Researcher: The target is a tautomerase cis-CaaD-like domain-containing protein from Fusarium, possibly one domain of it: MYDGLVFNAHNIGFMSSYFSAEKAVNIQPIQILWTTILSTWFPALGEKAYKIAHKALGSPDKKETDAILVKVQYVWGEPSGGFQEHEIFVTECKSWEHDTDEGWTLAADQLKDYLRDNDPHGSWTMFGAVAIGTKVQIYEWRGEKTTTSLTPIYWQLDLGSATDRCTFEKAMERARSGGWDYAQMHKQFTVG

The starting design is a 63-residue minibinder: FTDDEMMEMFLRLSKEAGLTPEQVEALRPSVKFVWRFNKDDPNFNKEEGASVIRQLIAMKKAQ

Predicted structure:
């Protein structure tokens, strides 16, 4: 049942960015789609504050962008007057040319490497996604001292499908709820 | 409901709102996409289609 979908017929911003990403020949419309999606689920203004950041990833043998990470950071103030930021969700965006079995495998490995580098102690839970064109696979990252896993949530979804959008929103809610709980635990886990 | 019914509603609502032929043609691709993108959503019926069309028209007139 699709009652209460955020990405419904009235969400013109989502539909506009989807329309551009569906026809994209490069990576930027896909980056824009995911910025639009993530800013809807993780707003900068509210009881909980979030920030969207971007990072371009290049190939070692190329000077061009291979992927763009769209990252959600939970933000809070410190008594000293500064701010703390913690990544809770990362989408790896790639252009349509990577929509192949090999492309999805490589992208998942790239996401795993990125999340591993952001979890130096092997103890964090984060969420991520590989987005190739308008298709997406969402993952949960669980860091454990001796084992680390990137586990798919549901299956590869097509955002052009209303049914898949329903499943996608369930995954996003899980990621938002889980990311917040993780961020609260991390605040308590301070060195010094 | 059908693509033709969506387009018939669009033209009727556009006439009621006083859109120029230029404004109608500017919105037509958007209306076609809205139907295609949402036609498989069980909550997307004629009433919702008309509501989105009115929103698009209002946005166009504000330009």
């Amino acid at each position: 049942m699709y009652d209460g979908l955020v990405f419904n017929a009235h969400n013109i911003g989502f539909m506009s960015s989807y329309f551009s990403a569906e026809k994209a020949v490069n990576i930027q419309p896909i980056q824009i789609l995911w910025t639009t999606i993530l800013s809807t689920w993780f707003p900068a203004l509210g009881e909980k504050a979030y920030k969207i950041a971007h990072k371009a990833l290049g190939s070692p043998d190329k000077k061009e962008t291979d992927a763009i990470l769209v990252k959600v950071q939970y933000v809070w103030g410190e008594p000293s007057g500064g701010f703390q930021e913690h990544e809770i969700f990362v989408t790896e965006c790639k252009s349509w040319e990577h929509d192949t079995d090999e492309g999805w495998t490589l992208a998942a490995d790239q996401l795993k490497d990125y999340l591993r580098d952001n979890d130096p102690h092997g103890s964090w839970t984060m969420f991520g996604a590989v987005a190739i064109g308008t298709k997406v696979q969402i993952y949960e990252w669980r860091g454990e001292k001796t084992t680390t896993s990137l586990t798919p949530i549901y299956w590869q979804l097509d955002l052009g499908s209303a049914t898949d959008r329903c499943t996608f929103e369930k995954a996003m809610e899980r990621a938002r709820s889980g990311g917040w709980d993780y961020a609260q635990m991390h605040k308590q886990f301070t060195v010094g | 409901f059908t693509d033709d019914e969506m387009m018939e509603m669009f033209l009727r609502l556009s006439k009621e709102a006083g859109l120029t032929p230029e404004q109608v043609e500017a919105l037509r691709p958007s209306v076609k996409f809205v139907w295609r993108f949402n036609k498989d959503d069980p909550n997307f019926n004629k009433e919702e289609g008309a509501s989105v069309i009115r929103q698009l028209i209002a946005m166009k007139k504000a330009q």

Where do they meet?

Modeller: All structures and binding outcomes here are computed predictions, not measurements. The binder's second helix lays Phe33, Val34 and Phe37 on a hydrophobic patch formed by target Phe14, Met15, Tyr18 and Phe19. The following loop and third helix reach target Tyr2, Ala9, His10 and Ile12. Each mutant is compared with the parent, the best binder so far.

Researcher: Which way does affinity move with phenylalanine 33 to valine, arginine 36 to lysine and methionine 59 to valine?

Modeller: Downward, by prediction. In the parent, Phe33 covers target Met15, Tyr18 and Phe19, Arg36 forms a salt bridge with target Glu22, and Met59 touches target Ile12. The mutant has no reliable pose, and no single mutation can be blamed.

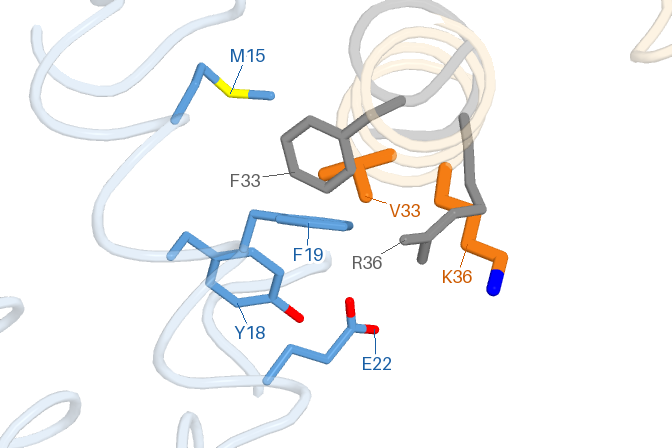
Phenylalanine 33 to valine and arginine 36 to lysine, old side chains gray and new orange, near target Met15, Tyr18, Phe19 and Glu22 in blue. Dashes in these pictures mark polar contacts in a single prediction; the text goes by what most predictions agree on, which may be fewer bonds.

Researcher: Should I expect phenylalanine 37 to arginine, aspartate 40 to asparagine and asparagine 43 to serine to change binding?

Modeller: Yes, for the worse, as modelled. The parent's Phe37 nestles among target Phe14, Met15 and Tyr18, its Asp40 grazes target Ala162, and its Asn43 hydrogen-bonds to the backbone of target Tyr2. The mutant's placement is too uncertain to show which contacts survive.

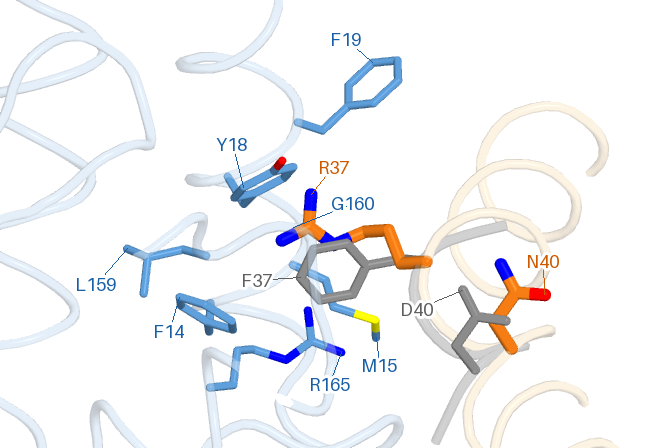
Phenylalanine 37 to arginine and aspartate 40 to asparagine, overlaid on the parent's pose, near target Phe14, Met15 and Tyr18.

Researcher: Does phenylalanine 44 to isoleucine make a better or a worse binder?

Modeller: A worse one is predicted. Phe44, in the binder's loop, rests against target Ala9, and the mutant finds no convincing pose. The ring may help brace the loop.

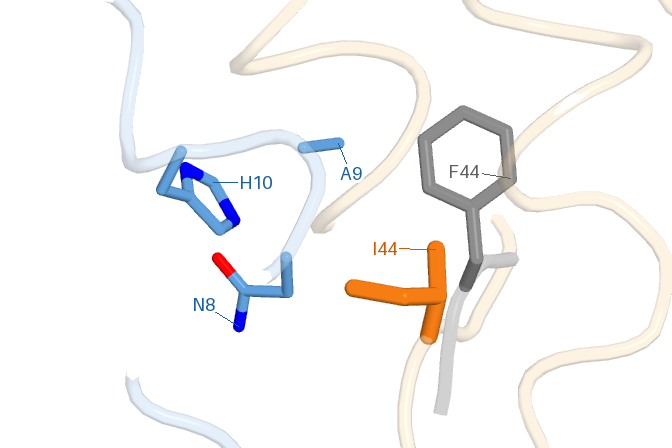
Phenylalanine 44 to isoleucine, beside target Asn8, Ala9 and His10.

Researcher: Tell me plainly whether phenylalanine 37 to arginine alone helps or harms.

Modeller: It harms predicted binding. No dependable pose emerges, but a charged group probably fits poorly where the ring lay against hydrophobic target side chains.

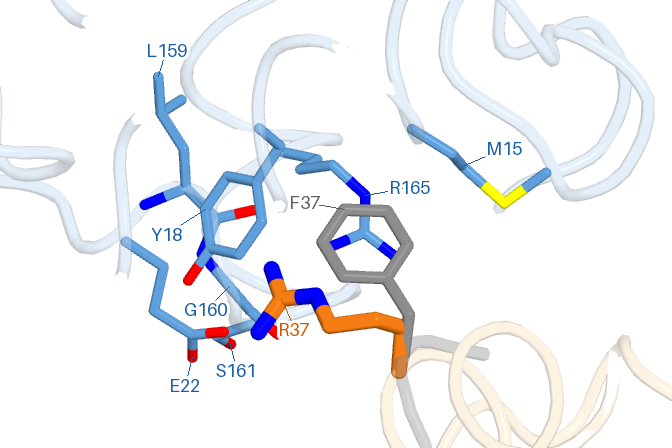
Phenylalanine 37 to arginine, overlaid on the parent's pose, near target Met15, Tyr18 and Arg165.

Researcher: Where does affinity go with serine 30 to phenylalanine?

Modeller: Upward, in the prediction, so this mutant becomes the parent. Ser30, on the binder's second helix, has no lasting contact, whereas phenylalanine reaches target Met15, Ser16 and Phe19, plausibly burying more of the hydrophobic patch. Binder Phe37 also picks up target Leu159.

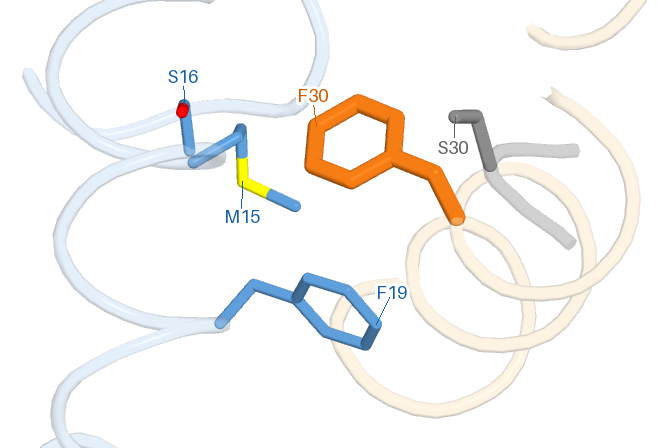
Serine 30 to phenylalanine, with target Met15, Ser16 and Phe19.

Researcher: Do phenylalanine 30 to methionine, phenylalanine 33 to alanine and aspartate 41 to phenylalanine leave binding intact or change it?

Modeller: Computed binding becomes far worse. The mutations remove two rings from target Met15 and Phe19, along with a loop aspartate that hydrogen-bonds to target Tyr2. The mutant cannot be placed reliably, and the three effects cannot be separated.

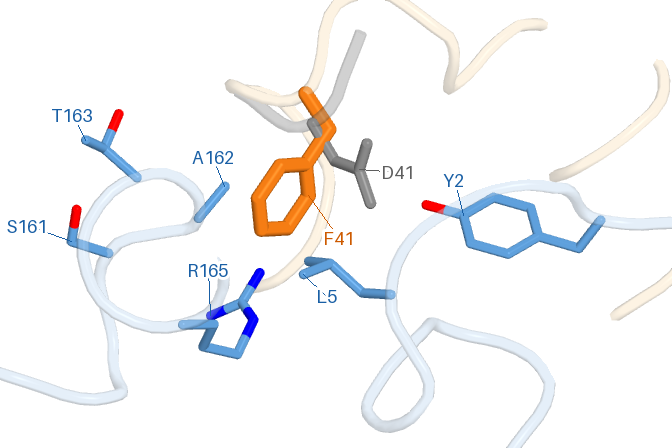
Aspartate 41 to phenylalanine, overlaid on the parent's pose, near target Tyr2, Leu5 and Ala162.

Researcher: Is the binder better or worse with phenylalanine 30 to tyrosine?

Modeller: Worse, as modelled. Tyrosine still touches target Phe19 and hydrogen-bonds to the backbone of target Ser16, but loses target Met15. A hydroxyl must shed water to bond, and the gain may not repay the lost packing.

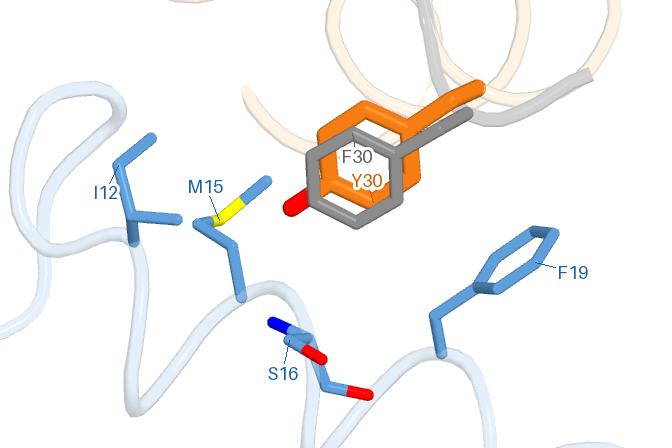
Phenylalanine 30 to tyrosine, near target Met15, Ser16 and Phe19.

Researcher: Do asparagine 43 to tyrosine, glutamate 48 to aspartate and valine 52 to leucine help or harm?

Modeller: They harm predicted binding greatly. The parent's Asn43 contacts target Tyr2 and Asp3. On its third helix, Glu48 hydrogen-bonds to target His10, and Val52 sits against target Ala9 and His10. A shorter acid or added bulk could spoil that fit, but no trustworthy pose shows how.

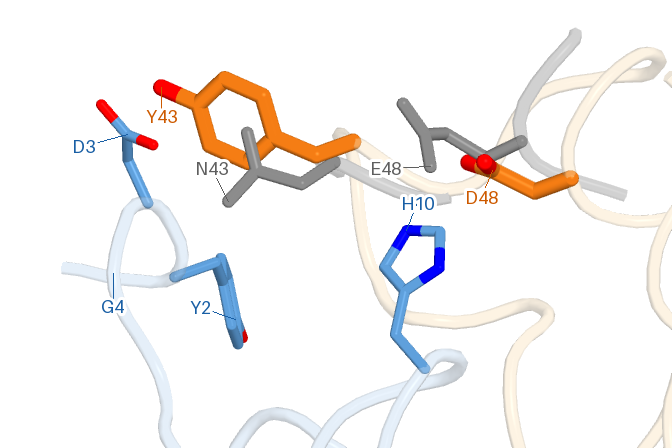
Asparagine 43 to tyrosine and glutamate 48 to aspartate, near target Tyr2, Asp3 and His10.

Researcher: Which way does affinity move with proline 29 to leucine, phenylalanine 37 to tryptophan and serine 51 to glutamine?

Modeller: Downward, by prediction. Binder position 29 only brushes target Phe19 either way. Tryptophan loses target Gly160 but adds target Phe7 and a hydrogen bond to the backbone of target Leu159, while glutamine engages target His10 more fully. These contacts don't explain the decline.

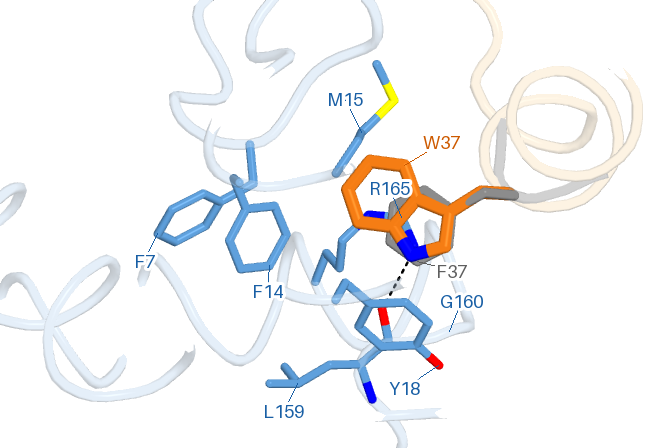
Phenylalanine 37 to tryptophan, among target Phe7, Phe14, Met15, Tyr18 and Leu159.

Researcher: Should asparagine 43 to methionine leave binding intact or change it?

Modeller: It is expected to leave it about intact, and the parent stays. Methionine keeps the contact with target Tyr2 but drops the hydrogen bond to the backbone of target Asp3, suggesting that bond is dispensable.

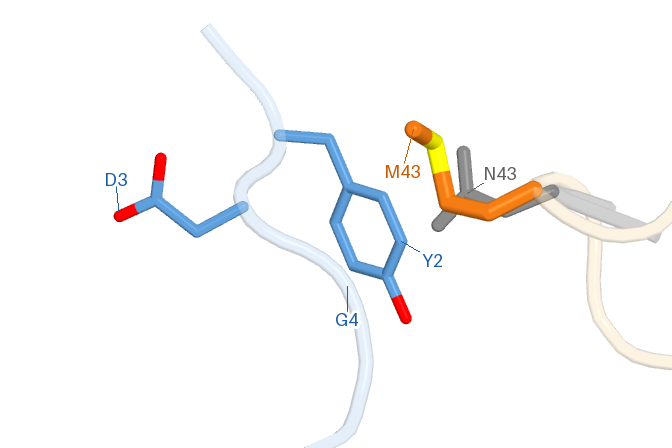
Asparagine 43 to methionine, beside target Tyr2, Asp3 and Gly4.

Researcher: Does phenylalanine 30 to leucine give a better or a worse binder?

Modeller: A worse one, as computed. Leucine holds none of the ring's contacts steadily. Binder Phe37 also loses target Leu159, and binder Met59 loses target Ile12. Hydrophobicity alone seems insufficient without the ring's reach and shape.

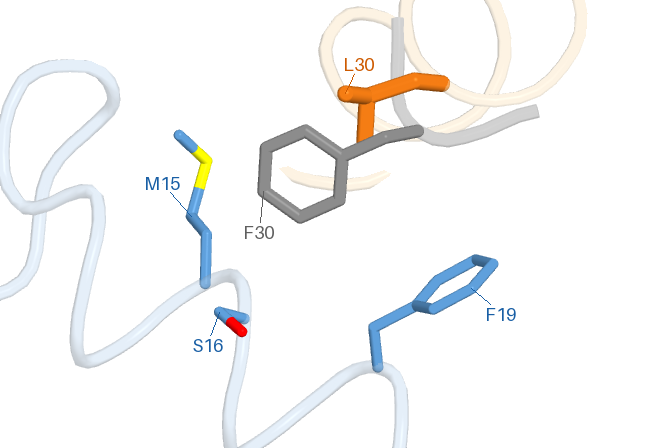
Phenylalanine 30 to leucine, with target Met15, Ser16 and Phe19.

Researcher: Plainly, does valine 34 to tyrosine help or harm?

Modeller: It harms modelled binding severely. The valine lies against target Met15, and the mutant has no credible pose. There is probably too little room for a large ring.

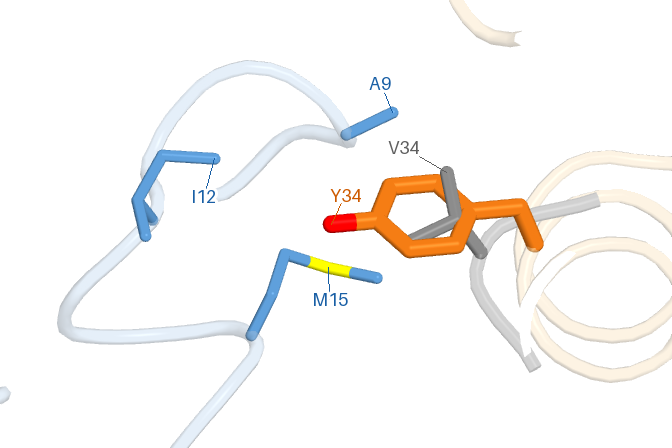
Valine 34 to tyrosine, near target Ala9, Ile12 and Met15.

Researcher: In which direction does phenylalanine 37 to methionine move affinity?

Modeller: Sharply upward, by prediction, making this the parent. Methionine loses target Leu159 but keeps target Phe14, Met15, Tyr18 and Gly160, and the backbone hydrogen bond with target Arg165. Binder Asn38 and Asp40 gain hydrogen bonds to target Arg165 and Ser161, respectively. Binder Val34 meets target Ala9, while binder Asn43 stops leaning on target Tyr2. A flexible, uncharged side chain may let its neighbours settle better.

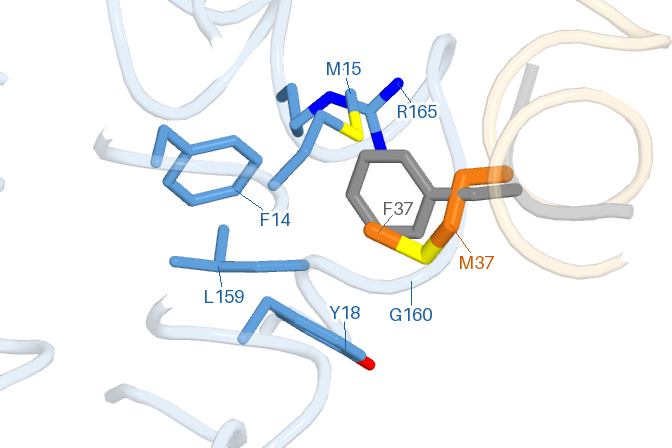
Phenylalanine 37 to methionine, among target Phe14, Met15, Tyr18 and Arg165.

Researcher: Should I expect aspartate 41 to methionine to change binding?

Modeller: Yes, much for the worse in the prediction. The aspartate only skims target Leu5, Asn8 and Ala162, while methionine presses against target Tyr2, Leu5 and Ala162. However, binder Asp40 loses hydrogen bonds to target Ser161 and Ala162, and binder Val34 loses target Ala9. The new packing may pull the loop out of place.

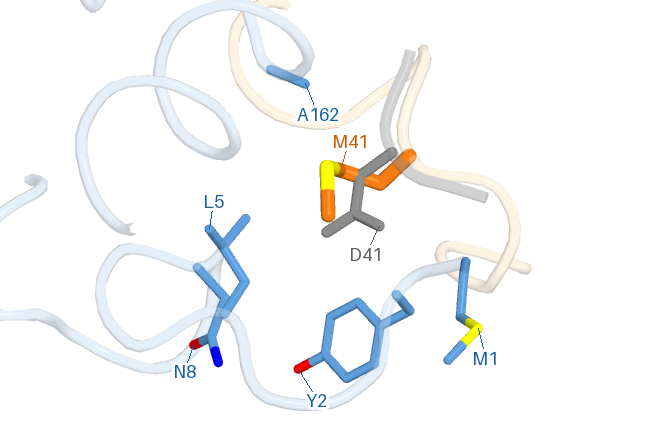
Aspartate 41 to methionine, near target Tyr2, Leu5, Asn8 and Ala162.

Researcher: Is the binder better or worse with phenylalanine 33 to isoleucine?

Modeller: Worse, as modelled. Isoleucine retains target Phe19 but loses target Met15 and Tyr18, though that alone need not be the cause.

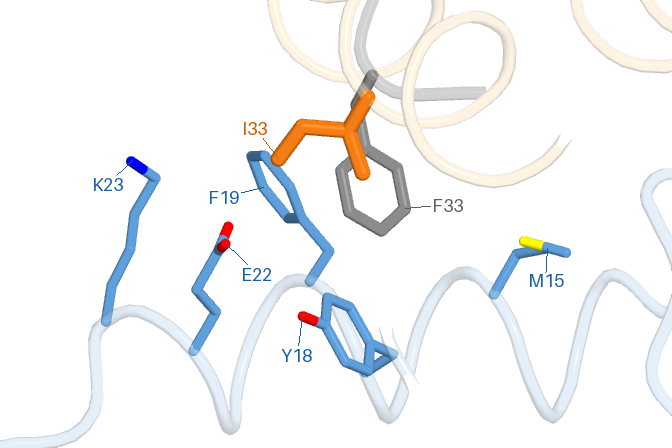
Phenylalanine 33 to isoleucine, near target Met15, Tyr18 and Phe19.

Researcher: Does phenylalanine 33 to valine alone help or harm?

Modeller: Neither, really, by prediction. Valine also keeps only target Phe19, so losing the ring's other contacts doesn't explain the isoleucine result. Binder Pro29 now rests on target Phe19, perhaps compensating, although binder Asp40 lets go of target Ser161 and Ala162.

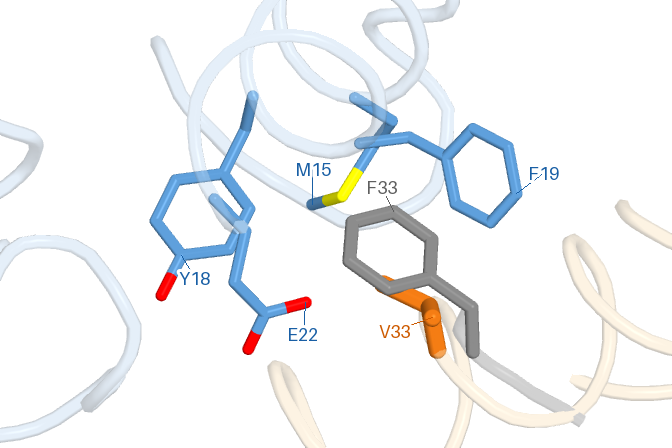
Phenylalanine 33 to valine, near target Met15, Tyr18 and Phe19.

Researcher: Where does affinity go with phenylalanine 33 to leucine?

Modeller: Computed affinity stays about level, so the parent keeps Phe33. Leucine holds target Tyr18 and Phe19 but not Met15. Binder Asp40 loses the same contacts as with valine, and binder Pro29 again gains target Phe19, which fits the idea of compensation.

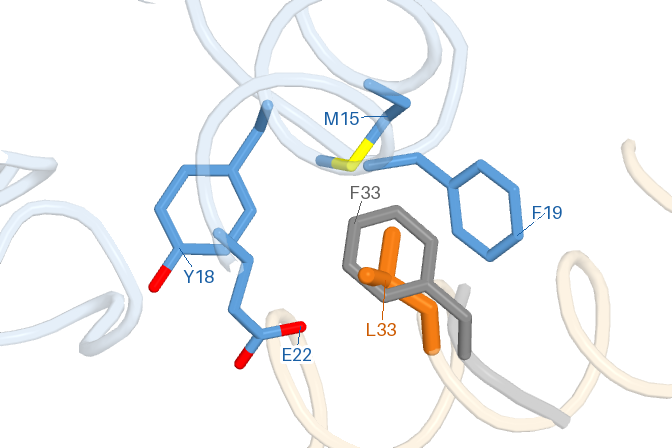
Phenylalanine 33 to leucine, near target Met15, Tyr18 and Phe19.

Researcher: Do proline 29 to aspartate, valine 34 to isoleucine and lysine 60 to glutamate leave binding intact or change it?

Modeller: They change it for the better, as predicted, and all three are kept. Binder position 34 shifts from target Ala9 to Met15, while position 29 still only grazes target Phe19 and position 60 has no stable contact. Binder Asp41 gains a hydrogen bond to target Tyr2, and binder Asp40 trades its bond to target Ser161 for packing. Isoleucine may fill the space better, but no mutant isolates it.

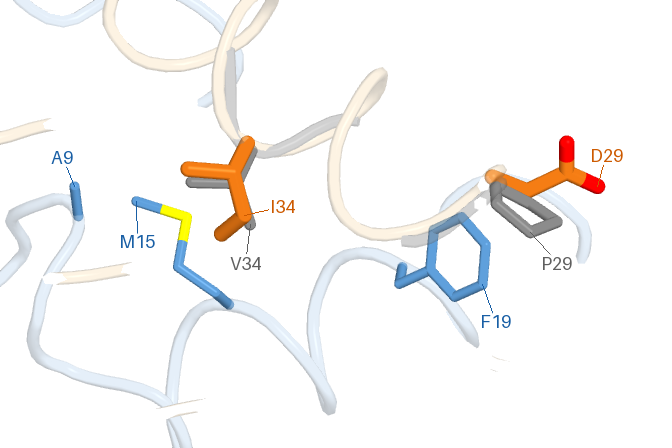
Valine 34 to isoleucine and proline 29 to aspartate, near target Ala9, Met15 and Phe19.

Researcher: Which design is best overall?

Modeller: That one, predicted to bind far better than the start. It carries Asp29, Phe30, Ile34, Met37 and Glu60: FTDDEMMEMFLRLSKEAGLTPEQVEALRDFVKFIWRMNKDDPNFNKEEGASVIRQLIAMEKAQ

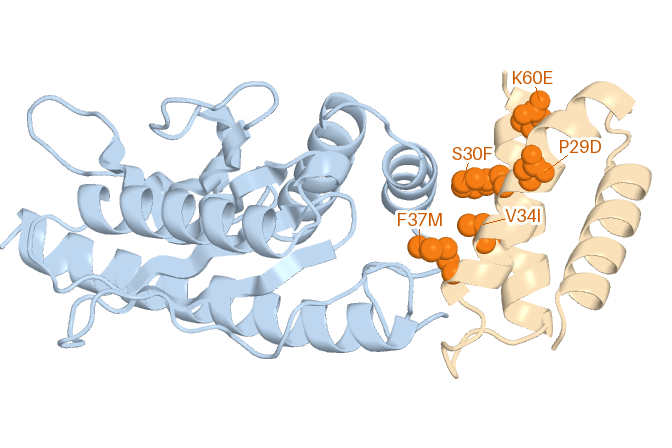
The final complex, target pale blue and binder pale orange, with side chains that differ from the start as orange spheres.

Researcher: What does this target want from a binder?

Modeller: The predictions favor a hydrophobic helix face over target Phe14, Met15, Tyr18 and Phe19. On the binder, that means phenylalanine at 30, flexible methionine at 37, and valine or isoleucine at 34. Alongside Met37, position 33 accepts phenylalanine, leucine or valine.

Around that core, the favored design keeps polar links from binder Arg36, Asn38, Asp40, Asp41 and Glu48 to target Glu22, Arg165, Thr163, Tyr2 and His10, respectively. Binder Phe44 and Val52 cover target Ala9, and binder Gln55 and Met59 cover target Ile12. Most of these outer positions have no single mutant to establish their worth.

In the binder, the predictions argue against arginine at 37, tyrosine at 34, tyrosine or leucine at 30, isoleucine at 33 or 44, and methionine at 41. They favor side chains that fit their surroundings, since extra contacts at one position can accompany weaker predicted binding overall.